Interviewer: A tryptophan on a target helix stands out at this site, on a NUDIX domain-containing protein from Haloarculaceae.

The target sequence is: MTASDSRPASGPGPIYDPESLRDSDDVPFHEDTETVDETTLDRLEAMDDMAPVGVTDEDDETLVMQVTETCDWKIPAASVGPDDDFAATARRWVETNAGVAVELTAVEGVWRFEARSADSDRTAERYFVVFAASPAESRNADGEAVDIGWFTDLPADAVAVPGTDLFFD

The starting minibinder is: MKEEKKEKKKEEIKKIKEEMKEELEEIRKEFRSKREKDGFAGFIYKMFEFFVIDKKLEKIKKVLSQ

The two are predicted to dock like this:
């Protein structure tokens, strides 16, 4: 059993339920609650959980993307369906939308957001699982749907989502 | 012919991106002050935009596949 005690350098495995990471010593688990109006609750219930991905290369530059010239730059963030693997979905999202093959290297954290209605007993919750990743090959701009860029500092007109600050100076 | 198909796909993708821009601007106006909050409190309102982006990207990928 000696080989099983060694922690190989490997990325995260499948993640179907972010609550399973609550028991992990390796992954920060963050919770936050906000009182919101009913319209915000409706939108939260209509969206998916998500997986932001910080893709950082050997030069310490991180991938951002822009879908239109007037959209703000942001790190990739995948929508994850209720039965889907967060890790596989995040990897495929980056590969298909940014054109960059990646290896996930870590789960940087899980954020659980709970919204409570100001006007009723309604609540909604959303999970965000933030991954770190590395390009599996040389960087390139193979994706046809979006513009990508690699930066050490977050561009001034970028949108920061949870986890964004983990990947920029 | 190959160039014609590529040019037609670029035009279709451009139209999808313009539709996305309009939808994002509507969401941003609706939640402008909330979206600008620092830290996690503002994050949620930005994620509504990501849902629109994801739906439009699915549409763009269909164009590119055919």
């Amino acid at each position: 059993m000696t080989a099983s005690d060694s922690r190989p350098a490997s990325g995260p495995g499948p993640i179907y339920d972010p609550e399973s990471l609550r028991d992990s010593d390796d992954v920060p688990f963050h919770e936050d609650t906000e009182t919101v109006d009913e319209t915000t609750l409706d939108r939260l219930e209509a969206m998916d959980d998500m997986a932001p991905v910080g893709v950082t290369d050997e030069d310490d530059e991180t991938l951002v993307m822009q879908v239109t010239e007037t959209c703000d730059w942001k790190i990739p963030a995948a929508s994850v369906g209720p039965d889907d693997d967060f890790a596989a979905t995040a990897r495929r999202w980056v590969e298909t939308n940014a054109g960059v093959a990646v290896e996930l290297t870590a789960v940087e954290g899980v954020w659980r957001f709970e919204a409570r209605s100001a006007d009723s007993d309604r609540t909604a919750e959303r999970y965000f699982v933030v991954f770190a990743a590395s390009p599996a090959e040389s960087r390139n701009a193979d994706g046809e749907a979006v513009d990508i860029g690699w930066f050490t500092d977050l561009p001034a007109d970028a949108v920061a989502v949870p986890g964004t600050d983990l990947f920029f100076d | 012919m190959k160039e014609e198909k590529k040019e037609k796909k670029k035009e279709e993708i451009k139209k999808i991106k313009e539709e996305m821009k309009e939808e994002l601007e509507e969401i941003r106006k609706e939640f402008r002050s909330k979206r600008e909050k620092d830290g996690f409190a503002g994050f949620i309102y930005k994620m509504f935009e990501f849902f629109v982006i994801d739906k439009k990207l699915e549409k763009i990928k269909k164009v590119l596949s055919q």

How do they meet?

Designer: Every structure and binding effect here is computed, not measured. That tryptophan, target Trp93, meets Asp54 and Leu57 of the binder's second helix, which supplies most of the interface. Each mutant is compared with the parent sequence, the best so far, and its edits carry forward only if it ranks better.

Interviewer: What do Phe48 to Asp and Phe50 to Arg do in that helix?

Designer: The predicted effect is negative. The rings' contacts, including target Leu44, Met47 and Val161, give way to contacts with Cys71 and Val67, and the binder shifts. Charges probably suit the original greasy surface poorly.

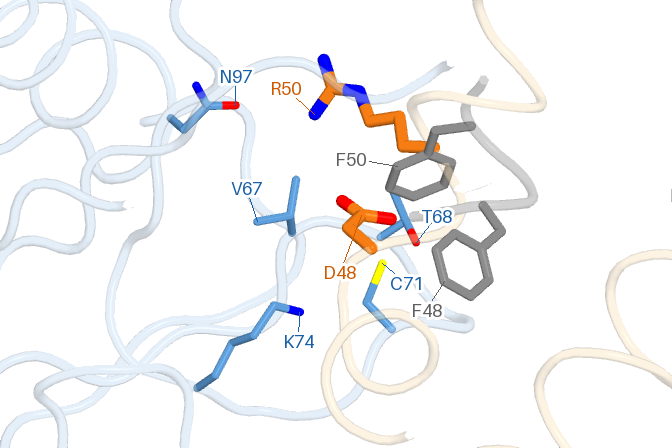
Phe48 to Asp and Phe50 to Arg near target Val67 and Cys71, with old side chains gray, new ones orange and target residues blue. Only one of the repeated predictions is pictured each time, with dashes for its possible hydrogen bonds; a bond that most other predictions lack is treated as absent in the text.

Interviewer: And Leu57 to Phe?

Designer: Predicted affinity is about the same. The ring keeps target Val67 and trades Trp93 for Asn97 and Val146, apparently an even exchange.

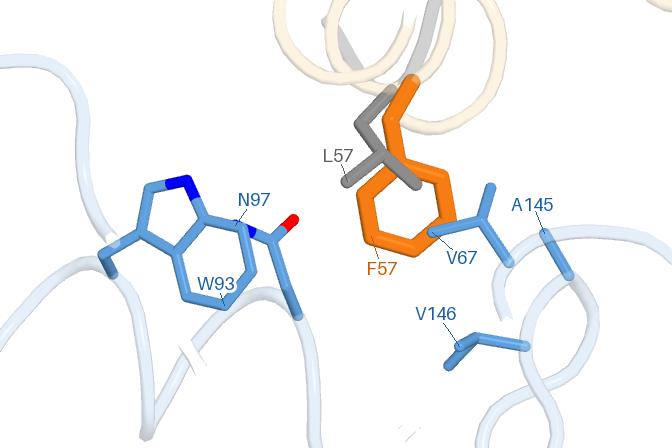
Leu57 to Phe, with target Val67, Trp93, Asn97 and Val146.

Interviewer: What about Phe40 to Tyr with Phe43 to Tyr?

Designer: The predicted effect is neutral. Binder Tyr40 leaves target Phe113 and hydrogen-bonds to His30 and Trp111, while binder Tyr43 stays against target Val161 and Pro162.

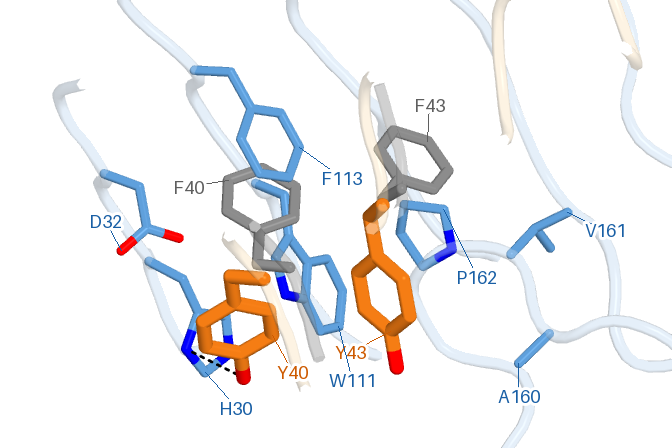
Phe40 to Tyr and Phe43 to Tyr, with target His30, Trp111 and Pro162.

Interviewer: Lys21 to Glu, in the first helix, with Phe51 to Trp?

Designer: This mutant is expected to be a stronger binder and becomes the parent sequence. Where lysine only rested against target Thr70, glutamate hydrogen-bonds to Thr68 and Thr70. Tryptophan keeps target Met47 and donates a hydrogen bond to Asp48, which phenylalanine cannot do. Either edit could be responsible.

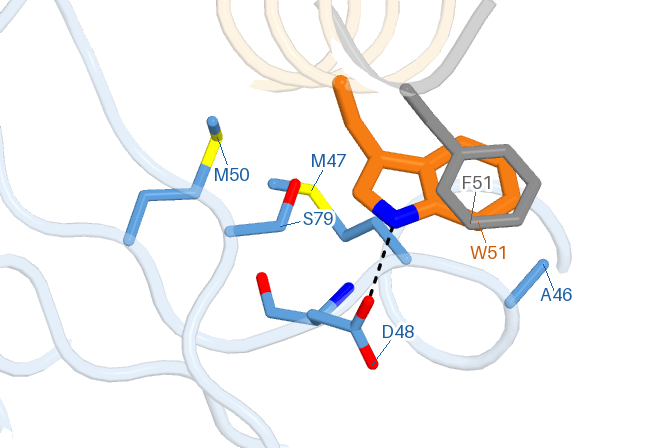
Phe51 to Trp, with target Met47 and Asp48.

Interviewer: How about Phe43 to Tyr with Ile44 to Arg?

Designer: It ranks worse. Arginine forms salt bridges with target Asp32 and Glu34, and tyrosine bonds to Asp32, but they give up target Leu44, Val161 and Pro162. The polar gains seem not to repay that lost packing.

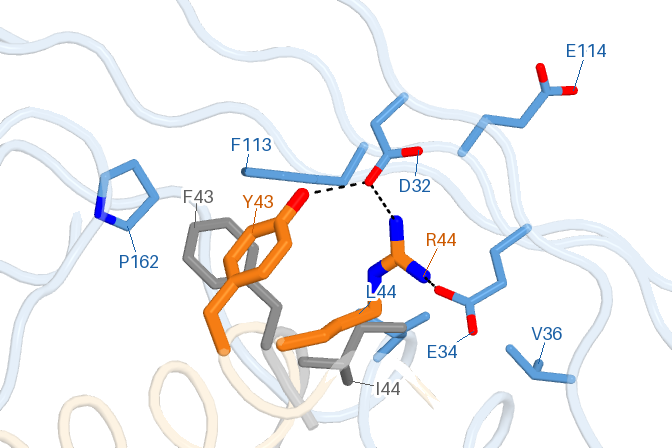
Phe43 to Tyr and Ile44 to Arg, with target Asp32, Glu34 and Phe113.

Interviewer: Lys34 to Phe, in the loop, with Ala41 to Ile?

Designer: The ranking hardly moves. Phenylalanine loses the salt bridge to target Asp37 and only grazes it, while isoleucine settles against target Thr40, possibly compensating.

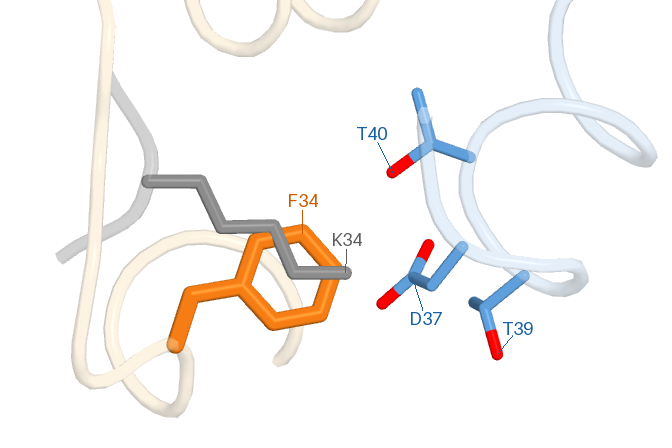
Lys34 to Phe, with target Asp37, Thr39 and Thr40.

Interviewer: And the binder's Met47 to Tyr with Ile53 to Asn?

Designer: Predicted affinity is far lower. Tyrosine bonds to the backbone of target Asp48 but loses Phe113 and Pro162, and asparagine leaves target Val67 and Lys74 for Cys71. Flexible methionine may fit its hydrophobic surroundings better, though neither edit is isolated.

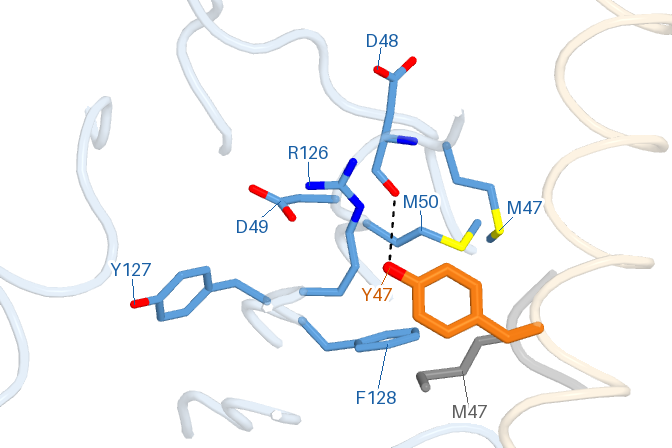
Binder Met47 to Tyr, with target Met47, Asp48 and Phe128.

Interviewer: What does Lys46 to His do?

Designer: It is predicted to impair binding. Histidine keeps target Val159 and adds Ala160 and Val161, but binder Trp51 loses its hydrogen bond to target Asp48. The local contacts alone don't explain the decline.

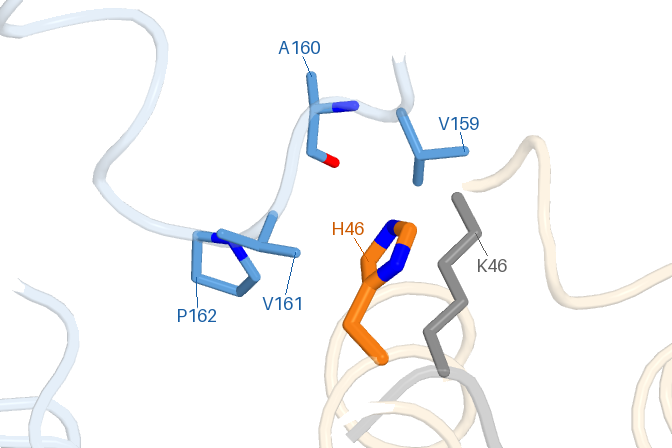
Lys46 to His, with target Val159, Ala160 and Val161.

Interviewer: Phe50 to Ala with Trp51 to Phe?

Designer: This mutant ranks about level. Alanine retains only target Met50 from a broad patch, and phenylalanine loses the bond to target Asp48 while reaching Ser79. New polar contacts elsewhere may offset that.

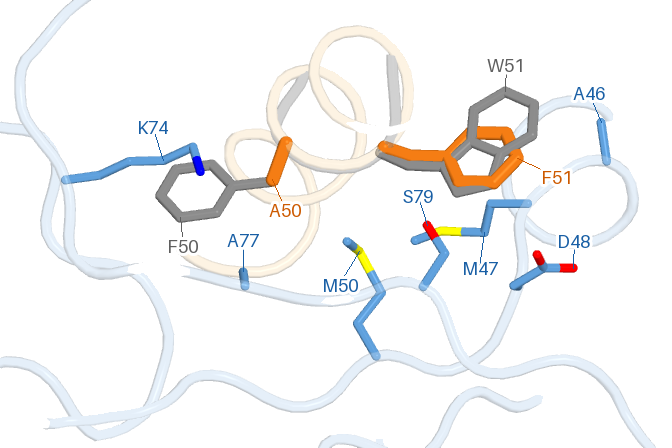
Phe50 to Ala and Trp51 to Phe, with target Asp48, Met50 and Ser79.

Interviewer: What about Glu21 to Asn with Met47 to Gln?

Designer: A weaker binder is expected. Asparagine preserves the bonds to target Thr68 and Thr70 but packs less, while glutamine loses target Phe113 and Pro162. An amide plausibly suits that nonpolar patch poorly.

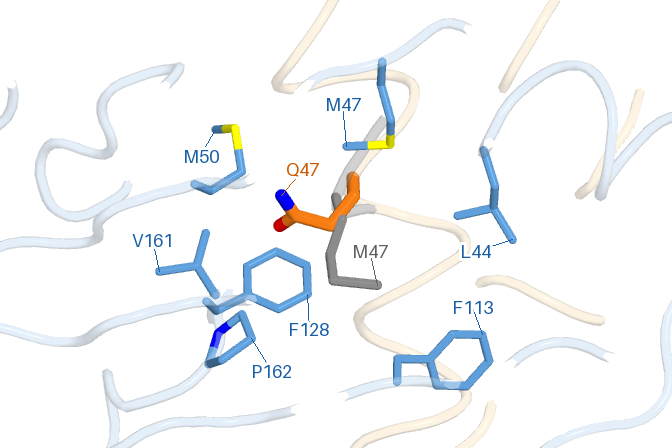
Binder Met47 to Gln, with target Phe113, Phe128 and Pro162.

Interviewer: Glu30 to Asp with Ile53 to Glu, one in each helix?

Designer: The predicted effect is positive, so both enter the parent sequence. Aspartate keeps the salt bridge to target Arg43 and adds packing there. Glutamate turns isoleucine's simple contact with target Lys74 into a salt bridge. Charge pairing may help, but the credit can't be divided.

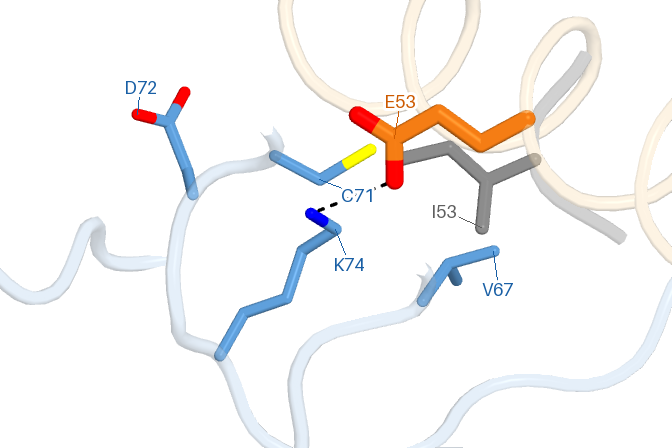
Ile53 to Glu, with target Val67, Cys71 and Lys74.

Interviewer: And Arg35 to Lys, in the loop?

Designer: Predicted affinity is higher, and the edit is kept. Arginine paired with target Asp72, whereas lysine has no lasting partner. Any benefit is probably indirect: binder Lys34, Phe40 and Phe43 gain target Thr39, Val36 and Phe128, respectively.

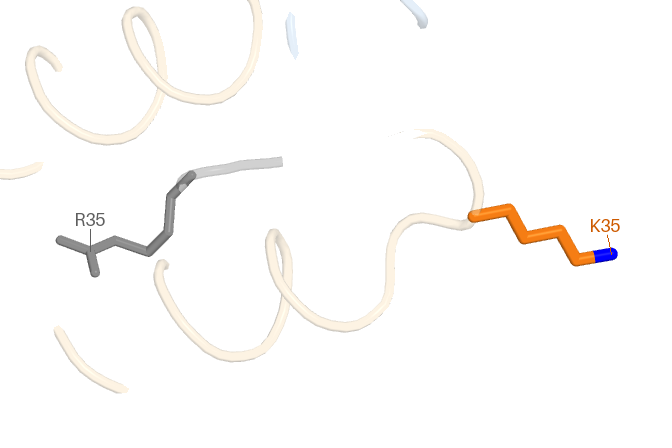
Arg35 to Lys, with no target residue near enough to draw.

Interviewer: Lys46 to His with Phe50 to Ala?

Designer: The pair ranks worse. In this parent sequence, Lys46 forms a salt bridge with target Asp72, which histidine loses. Alanine also gives up target Asp72, Val159 and Val161.

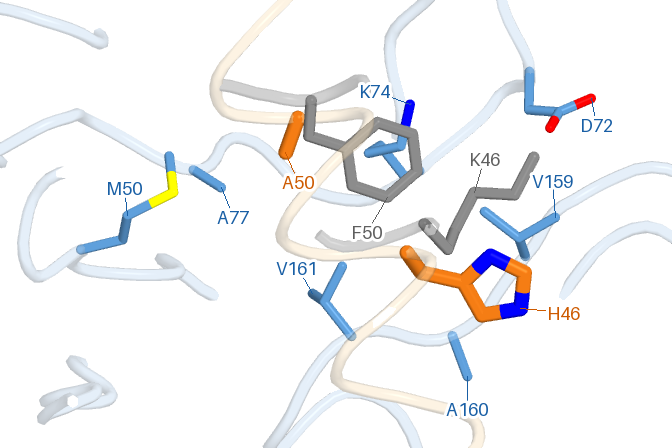
Lys46 to His and Phe50 to Ala, with target Asp72, Lys74 and Val159.

Interviewer: What about Lys46 to His alone on this parent sequence?

Designer: The predicted effect is strongly negative. Contact with target Val159 survives, but the Asp72 bridge goes. Mostly uncharged histidine is probably a poor substitute, though it also ranks worse in the earlier mutant, with no bridge to lose.

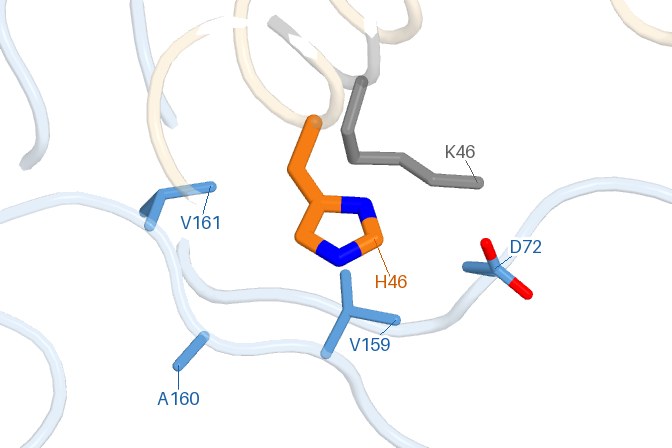
Lys46 to His, with target Asp72 and Val159.

Interviewer: Lys17 to Asp with Tyr45 to His?

Designer: Together they are predicted to impair binding. Histidine adds hydrogen bonds to target Thr40 and Arg43, which tyrosine already touched, but aspartate lets go of target Thr68. Binder Met20 loses contacts too, suggesting a looser first helix.

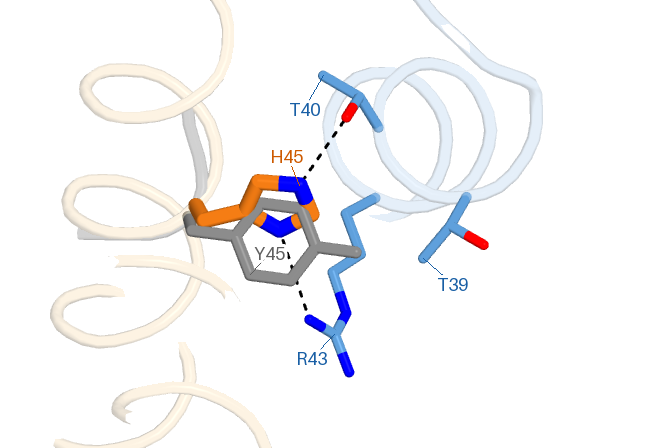
Tyr45 to His, with target Thr39, Thr40 and Arg43.

Interviewer: And Glu21 to Gln?

Designer: Predicted affinity is essentially unchanged. Both side chains hydrogen-bond to target Thr70, so the charge seems dispensable.

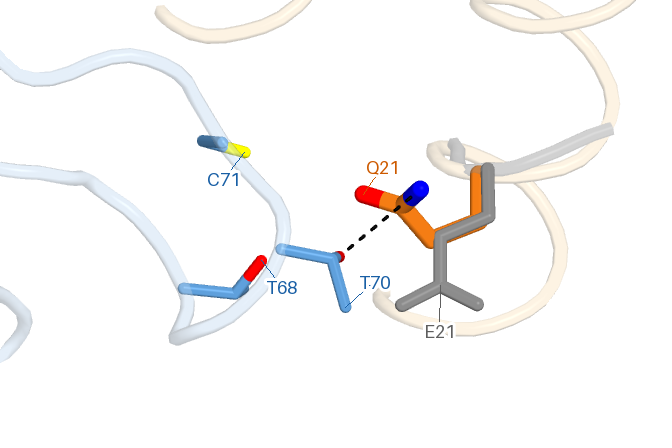
Glu21 to Gln, with target Thr68, Thr70 and Cys71.

Interviewer: How about Lys46 to His with Phe48 to Leu?

Designer: This mutant is expected to be a much weaker binder. The bridge to target Asp72 disappears again, while leucine keeps target Arg43 and adds Met47. Histidine alone gives a large drop, so leucine needn't be to blame.

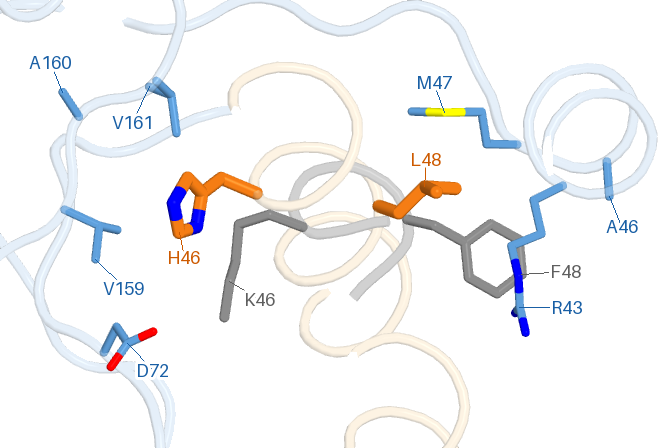
Lys46 to His and Phe48 to Leu, with target Arg43, Met47 and Asp72.

Interviewer: Phe43 to Glu with Glu49 to Met?

Designer: Predicted affinity is lower. Methionine removes a like charge near target Asp72 but finds no stable contact. Glutamate keeps target Phe113 yet loses Phe128 and Pro162, probably because a carboxylate suits that hydrophobic patch poorly.

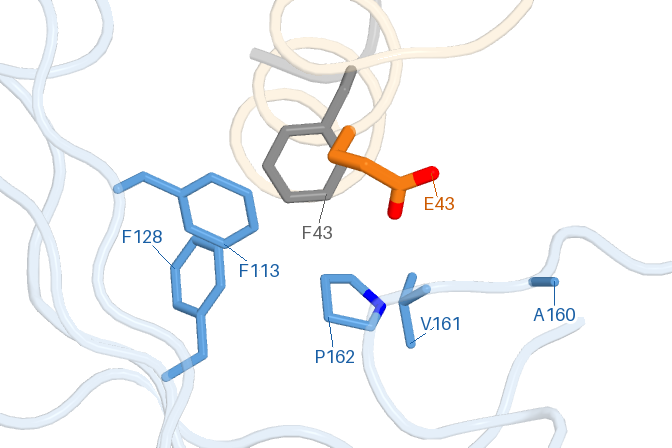
Phe43 to Glu, with target Phe113, Phe128 and Pro162.

Interviewer: Which design ranks best overall?

Designer: The one carrying Lys21 to Glu, Glu30 to Asp, Arg35 to Lys, Phe51 to Trp and Ile53 to Glu. It ranks far better than the start, with a confidently predicted interface.

Its sequence is: MKEEKKEKKKEEIKKIKEEMEEELEEIRKDFRSKKEKDGFAGFIYKMFEFWVEDKKLEKIKKVLSQ

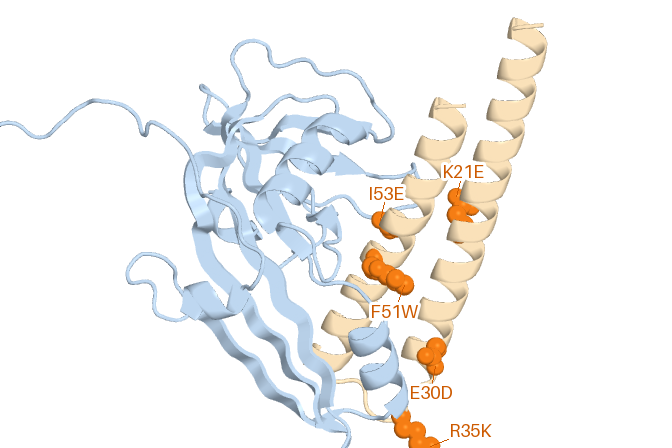
The final complex, with the target pale blue, the binder pale orange and the changed side chains as orange spheres.

Interviewer: What does this target want from a binder?

Designer: The predictions favor a hydrophobic second helix, with aromatics at binder positions 40 and 43, isoleucine at 44 and methionine at 47, covering target Leu44, Met47, Phe113 and Phe128. Binder Phe48, Phe50 and Trp51 extend that face, though 50 and 51 tolerate shrinking together. Asp54 and Leu57 hold target Trp93.

Around that core, they favor lysine at binder position 46 near target Asp72, an acid at 30 facing target Arg43, glutamate or glutamine at 21 for target Thr70, and lysine over arginine at 35. Binder Glu53 fits too, although its salt bridge doesn't persist in the final design. They disfavor histidine at 46 and mutants that put charged or polar groups into the core, even when new hydrogen bonds or salt bridges appear, with the paired tyrosines at 40 and 43 a tolerated exception.